# Changing an antibody Fv against a biotin/lipoyl-binding protein

The target is a biotin/lipoyl-binding protein from Flavobacteriaceae: MEKKGTTSTQTETKLEKGKTQSIFLPTTGNQRGFILTKWYVKPGDIVKSGDVICEIENKKITMEFETFYSGKIVNTCRLNQKLTNGTEIVKIVGI

The starting Fv, numbered sequentially along each chain: VH: QVQLQESGAEVMKPGASVKISCKATGYTFTNYNMEWVKQRPGHGLEWIGEIDPGDGDTYYNEKFKGKATFTADTSSNTAYMQLSSLTSEDSAVYYCARLFFWTEYWGQGTTLTVSS VL: DIELTQSPATLSVTPGDSVSLSCRASQSIKNLLHWYQQKSHESPRLLIKYALVLLSGIPSRFSGSGSGTDFTLSINSVETEDFGMYFCQQISSAPVTFGGGTKLEIK

Structure prediction before any mutation:
């Protein structure tokens, strides 16, 4: 099973204090079957852009999922949750 | 490094069929869907659909059902798009692309000209 | 299908000007919008993901904003290499759709 990160290197994106952003699972039609298999963070944790926060996988690949945003974790989807198009994986608030 | 190499430009007559190829290198071909995109001047980019080369599963934009047919050859790591019953509306640049989430790789584009 | 409407169709500017390009979705797509640049005779290039996240290697003069249905790509102090086409793309719902594009051209 091939393991891939979710991003190329990116410029750190700062959120204004108190503003939230979510990372949603995007769609490409029939790209599906992903399950969230591991969390590295929990609500309350402080993260920086580029930190690996979870793993998702389907029958072909395991994907290390990085946050785009620096801030505090507010909400996460559940361990072993099946991920469908537009599922909110994580919500982060600026600090 | 991921590369997608498309077949060369085509000039076709109305009513014909054409098959555009997209050879993939630098990654496990069967692990990622291949996307196809049409671009005409003044019409922007149109997503035609995708194929899973691992099992041959396809998903077509309804607009292109009956026009486009996708196949893949895992022995040569090559995806194909066939366009049938060509009309002047099919004149465009056609891209293959691997658009896995926000990582993107595009072929160089294949120009198709259908002249009456 | 989710329709993306880009405006204006053409922006004619002088290098050094700042511009804003609009993309409006026919229904909420949350923040699931990407911005692409396409220069003449080239394949599209991803600039911004998730409406506001700038990809590595993209100059900081580019920025994105918006959510829901109204999105903006801004270029602060346009440079000569910025001329070309700009497309938005939604990834909220299949089929994947693109806007009609905005042409950024030299005045």
């Amino acid at each position: 099973m091939e393991k891939k990160g979710t991003t190329s290197t990116q410029t750190e994106t700062k959120l204004e204090k108190g503003k939230t952003q979510s990372i949603f699972l995007p769609t490409t039609g029939n790209q599906r079957g992903f399950i969230l298999t591991k969390w590295y963070v929990k609500p309350g944790d402080i993260v920086k852009s580029g930190d690996v926060i979870c793993e998702i996988e389907n029958k072909k690949i395991t994907m290390e999922f990085e946050t785009f945003y620096s801030g505090k974790i507010v909400n996460t989807c559940r361990l072993n949750q099946k991920l469908t198009n537009g599922t909110e994986i994580v919500k982060i608030v600026g600090i | 490094q991921v590369q997608l190499q498309e077949s060369g430009a085509e000039v076709m007559k109305p009513g014909a069929s054409v098959k555009i190829s997209c050879k993939a290198t630098g990654y496990t071909f069967t692990n990622y869907n291949m996307e196809w995109v049409k671009q005409r001047p003044g019409h922007g980019l149109e997503w035609i659909g995708e194929i899973d080369p691992g099992d041959g599963d396809t998903y077509y934009n309804e607009k292109f059902k009956g026009k486009a047919t996708f196949t893949a050859d895992t022995s040569s790591n090559t995806a194909y798009m066939q366009l049938s019953s060509l009309t002047s509306e099919d004149s465009a640049v056609y891209y293959c692309a691997r658009l896995f989430f926000w990582t993107e790789y595009w072929g160089q584009g294949t120009t198709l000209t259908v002249s009456s | 299908d989710i329709e993306l409407t880009q405006s204006p169709a053409t922006l004619s500017v002088t290098p050094g000007d700042s511009v804003s390009l609009s993309c409006r979705a026919s229904q909420s797509i949350k923040n699931l919008l990407h911005w692409y640049q396409q220069k003449s005779h080239e394949s599209p290039r991803l600039l911004i993901k998730y409406a506001l996240v700038l990809l590595s290697g993209i100059p900081s003069r580019f920025s994105g904003s918006g959510s829901g249905t109204d999105f903006t790509l801004s270029i602060n102090s346009v440079e000569t290499e910025d001329f070309g086409m700009y497309f938005c793309q939604q990834i909220s719902s299949a089929p994947v759709t693109f806007g009609g594009g905005t042409k950024l051209e030299i005045k």

All structures and binding outcomes here are computed, and none has been tested experimentally.

## VL K to L at position 49

Problem: What does leucine do at this framework site?

Solution: Predicted affinity is essentially unchanged. Leucine keeps lysine's packing on target F68 but loses the hydrogen bond and packing with target Q10, which therefore seem dispensable.

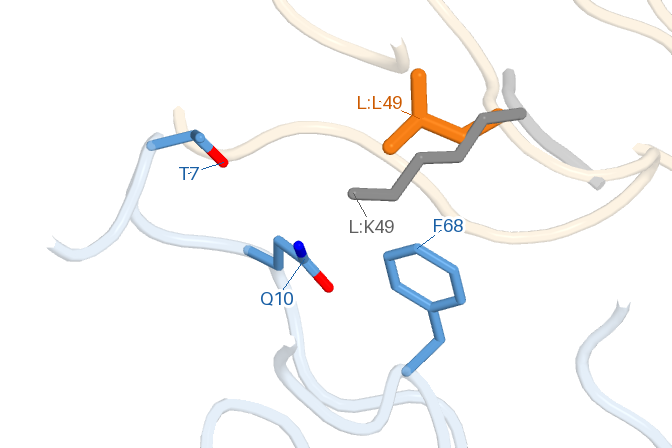
VL K to L at position 49 near target Q10 and F68, with the old side chain gray, the new one orange and target residues blue. Only one of the repeated predictions is pictured each time, with dashes for its possible hydrogen bonds; a bond that most other predictions lack is treated as absent in the text.

## VL N to I at position 31, L to I at 52, I to P at 91

Problem: How does a variant altering every VL CDR fare?

Solution: Predicted affinity decreases sharply, and no reliable pose emerges. Isoleucine cannot make VL N31's side-chain hydrogen bonds to target Q21 and S22, and proline may disturb VL I91's backbone bond to target T27. No single change can be blamed.

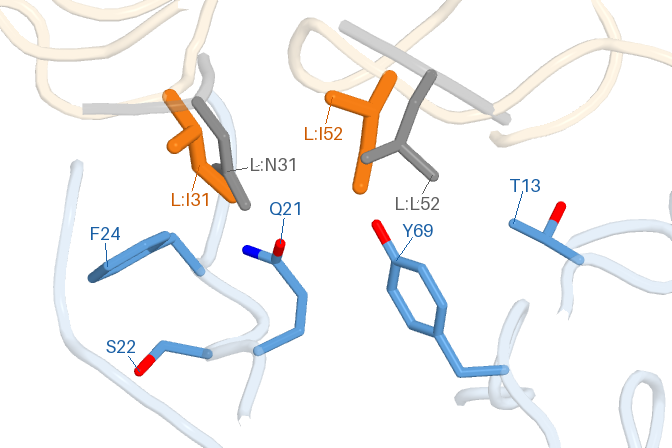
VL N to I at position 31 and L to I at 52, near target Q21, S22 and F24.

## VH T to E at position 30, W to L at 102; VL V to I at 96

Problem: What follows from these CDR-H1, CDR-H3 and CDR-L3 changes?

Solution: They are expected to hurt greatly, leaving the pose uncertain. Originally, VH T30's backbone bonds to target K60, VL V96 grazes target T27, and VH W102 covers target T7, P26, F65 and F68. Losing that broad ring is a plausible but untested cause.

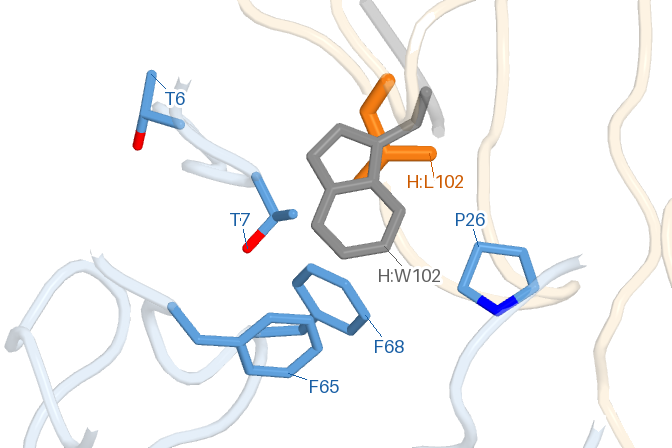
VH W to L at position 102, near target P26, F65 and F68.

## VH G to R at position 54

Problem: Does a long, charged side chain suit CDR-H2?

Solution: It is predicted to destabilize the complex. Glycine only brushes target K60, whereas arginine bonds to its backbone and forms a salt bridge with target E2. However, VH T30, N31 and F100 lose contacts with target K60, I61 and Q31 respectively, perhaps outweighing the gains.

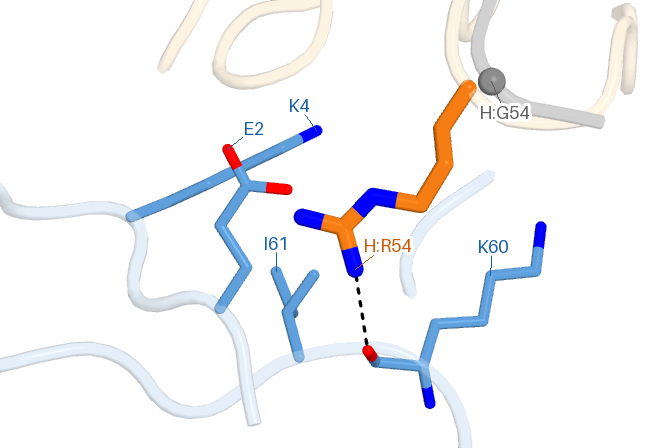
VH G to R at position 54 near target E2 and K60, with the old binder overlaid on the new pose.

## VH D to E at position 52; VL L to F at 32, A to Q at 94

Problem: What do larger residues do in CDR-H2, CDR-L1 and CDR-L3?

Solution: Predicted affinity decreases steeply, with no dependable pose. Added bulk may disturb VH D52's salt bridge with target K60 or VL L32's fit against target F24 and P26. VL A94 has little contact to lose.

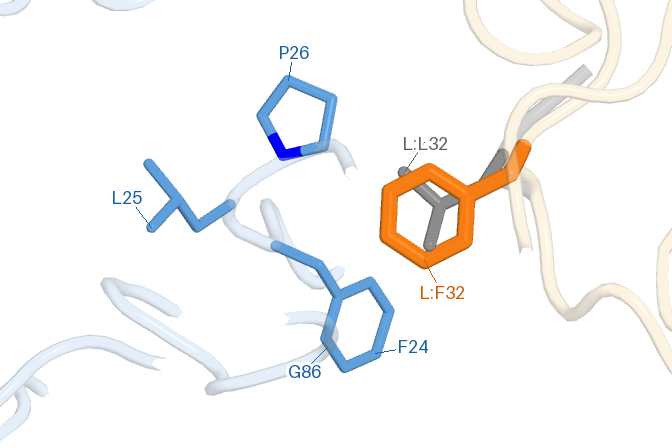
VL L to F at position 32, near target F24 and P26.

## VL L to F at position 54

Problem: How does an aromatic ring fare here in CDR-L2?

Solution: The change is expected to hurt. Leucine skims target Q10 and T11, and phenylalanine merely skims T11 and T13. Distant contacts shift, with VH W102 leaving target P26, but the local contacts offer no clear explanation.

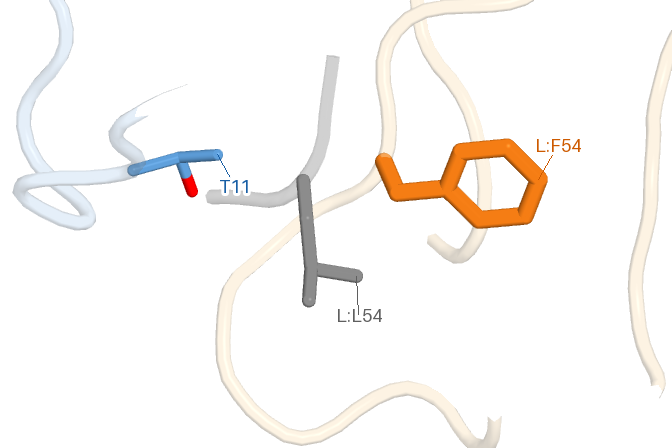
VL L to F at position 54, near target T11.

## VL L to A at position 32, V to K at 53, S to Q at 92

Problem: What happens when all the VL loops change this way?

Solution: The variant is predicted to destabilize the complex severely, and its pose is unresolved. Alanine may underfill the space at target F24 and P26, while lysine puts charge where valine meets target F68 and Y69. VL S92 only grazes the target, and the effects cannot be separated.

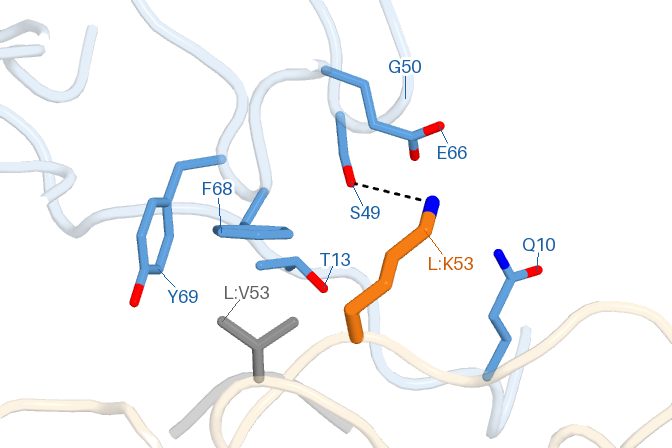
VL V to K at position 53, near target F68 and Y69.

## VL L to M at position 52, L to R at 54, L to M at 55

Problem: What comes of replacing these CDR-L2 leucines?

Solution: Predicted affinity increases, making this the best design so far, and all three changes carry forward. VL M52 keeps target Q21 and adds packing on Y69. VL R54 hydrogen-bonds through its backbone to target T11, which leucine only skimmed, while VL M55 remains peripheral. Flexible side chains may let the loop settle closer, though the credit cannot be divided.

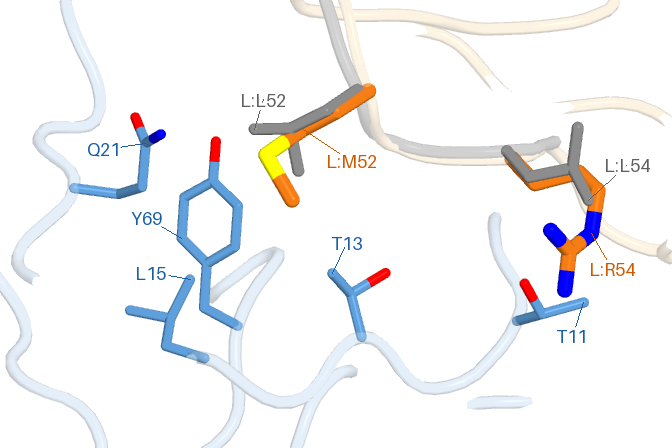
VL L to M at position 52 and L to R at 54, near target T11, Q21 and Y69.

## VL V to L at position 53

Problem: Does one extra carbon in CDR-L2 matter?

Solution: It is expected to hurt badly. Leucine keeps target F68 and Y69 but trades Q10 for T11, and several VH contacts rearrange. The longer side chain may nudge the whole Fv.

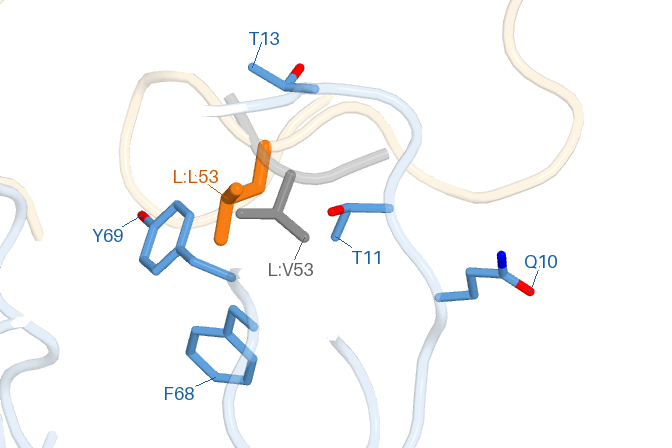
VL V to L at position 53, near target Q10, T11, F68 and Y69.

## VH W to F at position 102

Problem: How does a smaller ring in CDR-H3 compare?

Solution: Predicted affinity decreases. Phenylalanine retains target F65 and F68 but loses M63, and VL R54 loses a bond to target T11. Tryptophan's broader surface probably fills this hydrophobic patch better.

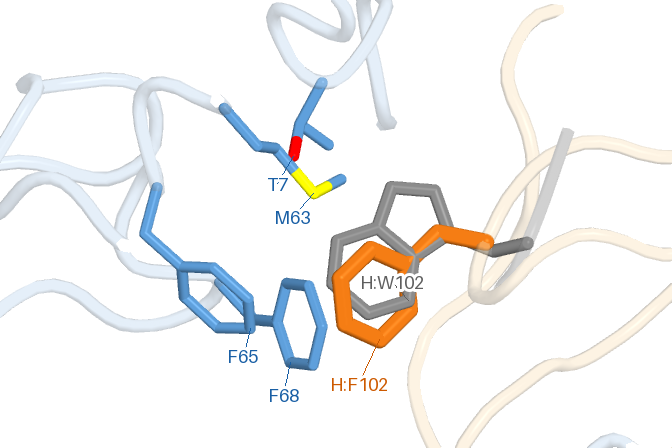
VH W to F at position 102, near target M63, F65 and F68.

## VL L to W at position 32

Problem: What does tryptophan do in CDR-L1?

Solution: This change alone is predicted to destabilize the complex greatly, and no trustworthy pose remains. Leucine nestles against target F24 and P26, where the double ring probably lacks room.

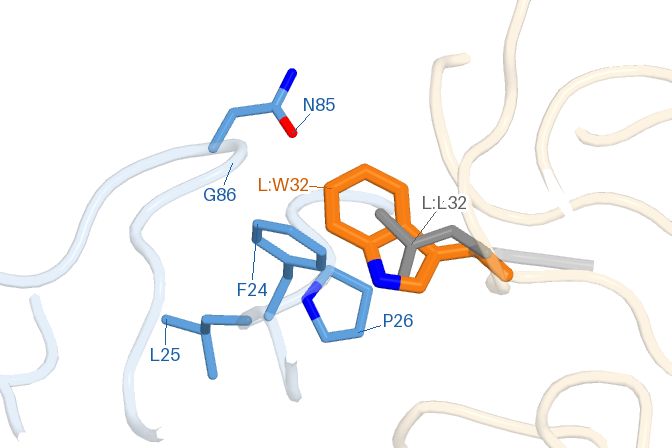
VL L to W at position 32, near target F24 and P26.

## VH F to Y at position 101

Problem: What does an added hydroxyl do in CDR-H3?

Solution: Predicted affinity decreases dramatically. Phenylalanine packs against target L25, P26, T28, F34, I56 and M63, while tyrosine keeps only M63. This largely nonpolar pocket likely offers the hydroxyl neither room nor a partner.

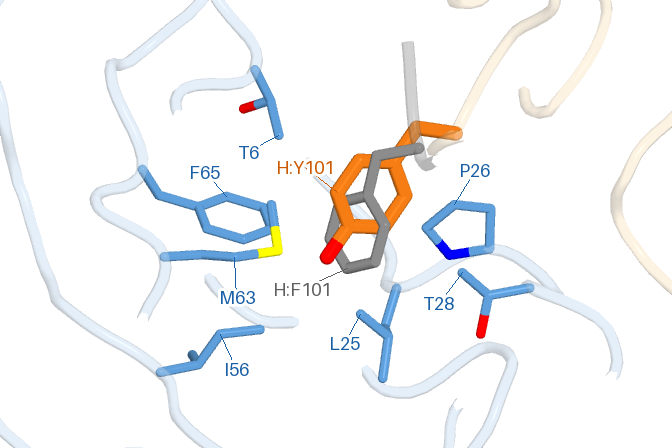
VH F to Y at position 101, near target L25, P26, I56 and M63.

## VH G to T at position 54

Problem: Does a small polar side chain suit CDR-H2?

Solution: It is expected to hurt. Like glycine, threonine hardly meets target K60. As with arginine, VH T30 and N31 lose contacts with target K60 and I61, suggesting that the loop prefers glycine's backbone freedom.

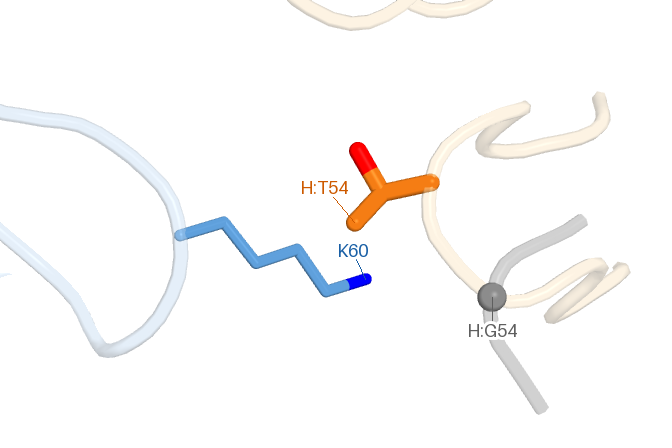
VH G to T at position 54, near target K60.

## VH F to M at position 101, W to K at 102; VL M to H at 55

Problem: How do these CDR-H3 and CDR-L2 changes combine?

Solution: They are predicted to destabilize the complex heavily. The pose moves, and VH M101 and VL H55 make no lasting contact. VH K102 trades target M63, F65 and F68 for a salt bridge with E66, probably poor compensation for the lost aromatic packing.

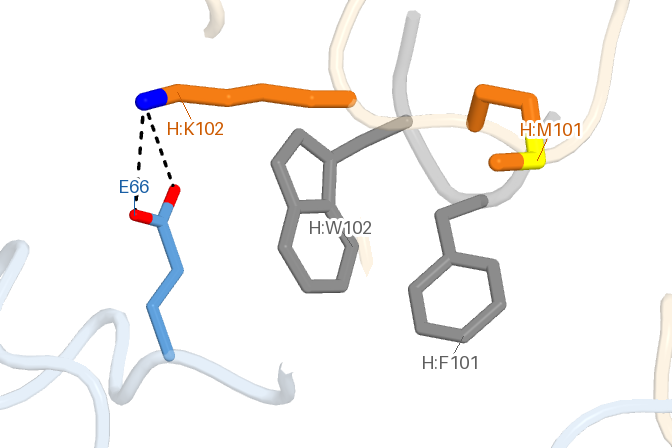
VH F to M at position 101 and W to K at 102 near target E66, with the old binder overlaid on the new pose.

## VL K to Y at position 49

Problem: How does tyrosine fare at this framework site?

Solution: Predicted affinity decreases. Tyrosine keeps target F68 and loses Q10, but so did leucine, without penalty. Its bulk may be the difference, since VL N31, M52 and R54 also lose contacts.

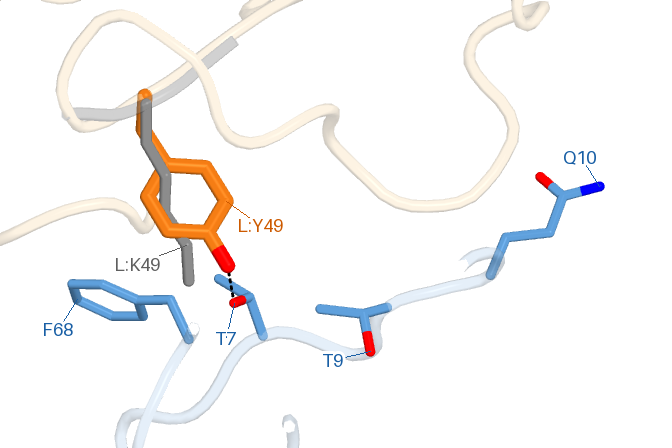
VL K to Y at position 49, near target Q10 and F68.

## VL S to N at position 56

Problem: Does an amide at CDR-L2's end make a difference?

Solution: It is expected to make little difference and is not kept. Asparagine adds packing on target T9, but both residues touch Q10 and bond backbone to backbone with T9, which may matter more than the side chain.

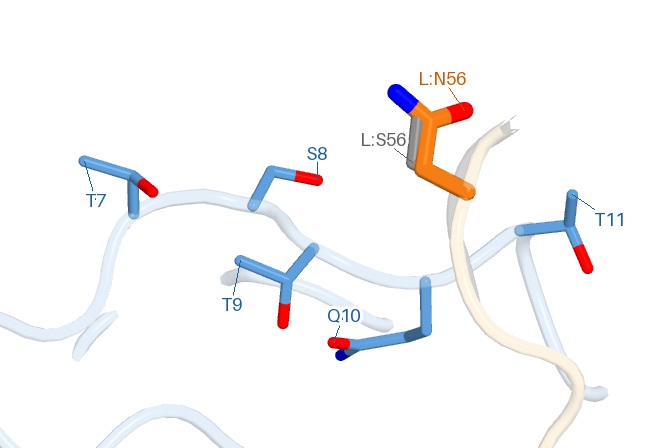
VL S to N at position 56, near target T9 and Q10.

## VL S to L at position 92

Problem: What does a hydrophobic residue do here in CDR-L3?

Solution: It is predicted to stabilize the complex and joins the best design so far. Serine only grazes target T27 and N85, whereas leucine's backbone hydrogen-bonds to both. Leucine may act indirectly, by positioning the loop.

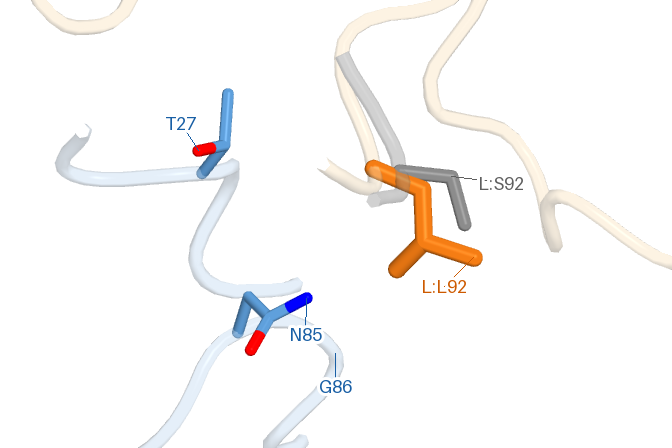
VL S to L at position 92, near target T27 and N85.

## VH D to T at position 55; VL K to Y at 30, I to F at 91

Problem: What results from these CDR-H2, CDR-L1 and CDR-L3 changes?

Solution: They are expected to hurt substantially. VH T55 loses aspartate's salt bridge with target K60, and VL Y30 keeps target F24 but loses G86. VL F91 preserves the contacts with target P26 and T27, though its bulk could still contribute.

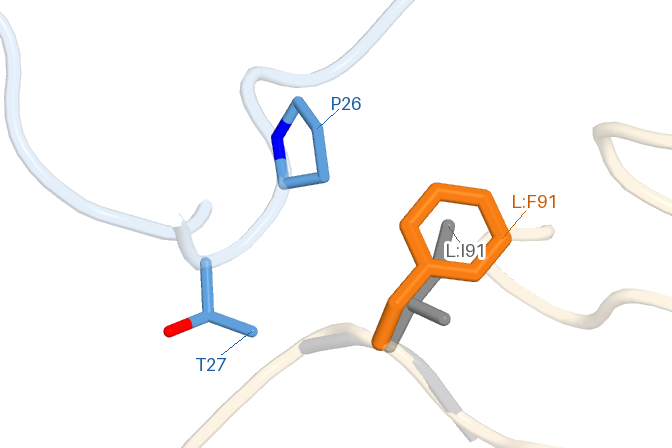
VL I to F at position 91, near target P26 and T27.

## What the predictions favor

The best design overall carries VL M52, R54, M55 and L92, and its predicted affinity is far above that of the start: VH: QVQLQESGAEVMKPGASVKISCKATGYTFTNYNMEWVKQRPGHGLEWIGEIDPGDGDTYYNEKFKGKATFTADTSSNTAYMQLSSLTSEDSAVYYCARLFFWTEYWGQGTTLTVSS VL: DIELTQSPATLSVTPGDSVSLSCRASQSIKNLLHWYQQKSHESPRLLIKYAMVRMSGIPSRFSGSGSGTDFTLSINSVETEDFGMYFCQQILSAPVTFGGGTKLEIK

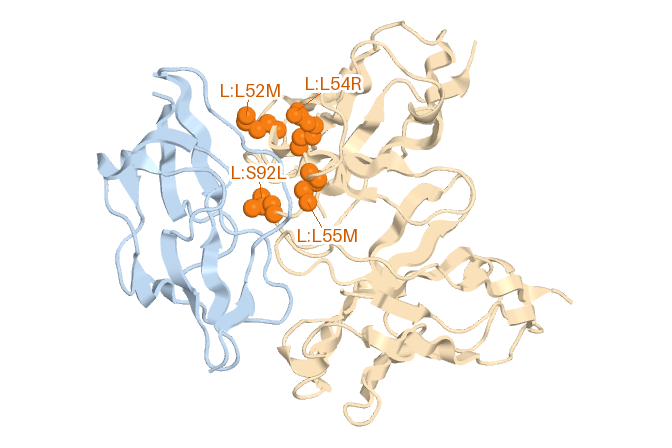
The final complex, with the target pale blue, the binder pale orange and changed side chains as orange spheres.

The predictions favor an aromatic CDR-H3 core, with VH F101 in the target pocket of L25, P26, I56 and M63, and VH W102 against target F65 and F68. They favor compact hydrophobic residues at VL L32, beside target F24 and P26, and at VL V53, beside target F68 and Y69.

Around this core, the modelled interface pairs acidic VH D52 and D55 with target K60, and uses backbone hydrogen bonds from VL R54, S56, I91 and L92 to target T11, T9, T27 and N85. Flexible VL M52 spans target Q21 and Y69.

The changes to avoid, by these predictions, are a hydroxyl at VH 101, a smaller ring at VH 102, replacement of VH G54, extra bulk at VL 32 or 53, and aromatic rings at VL 49 or 54.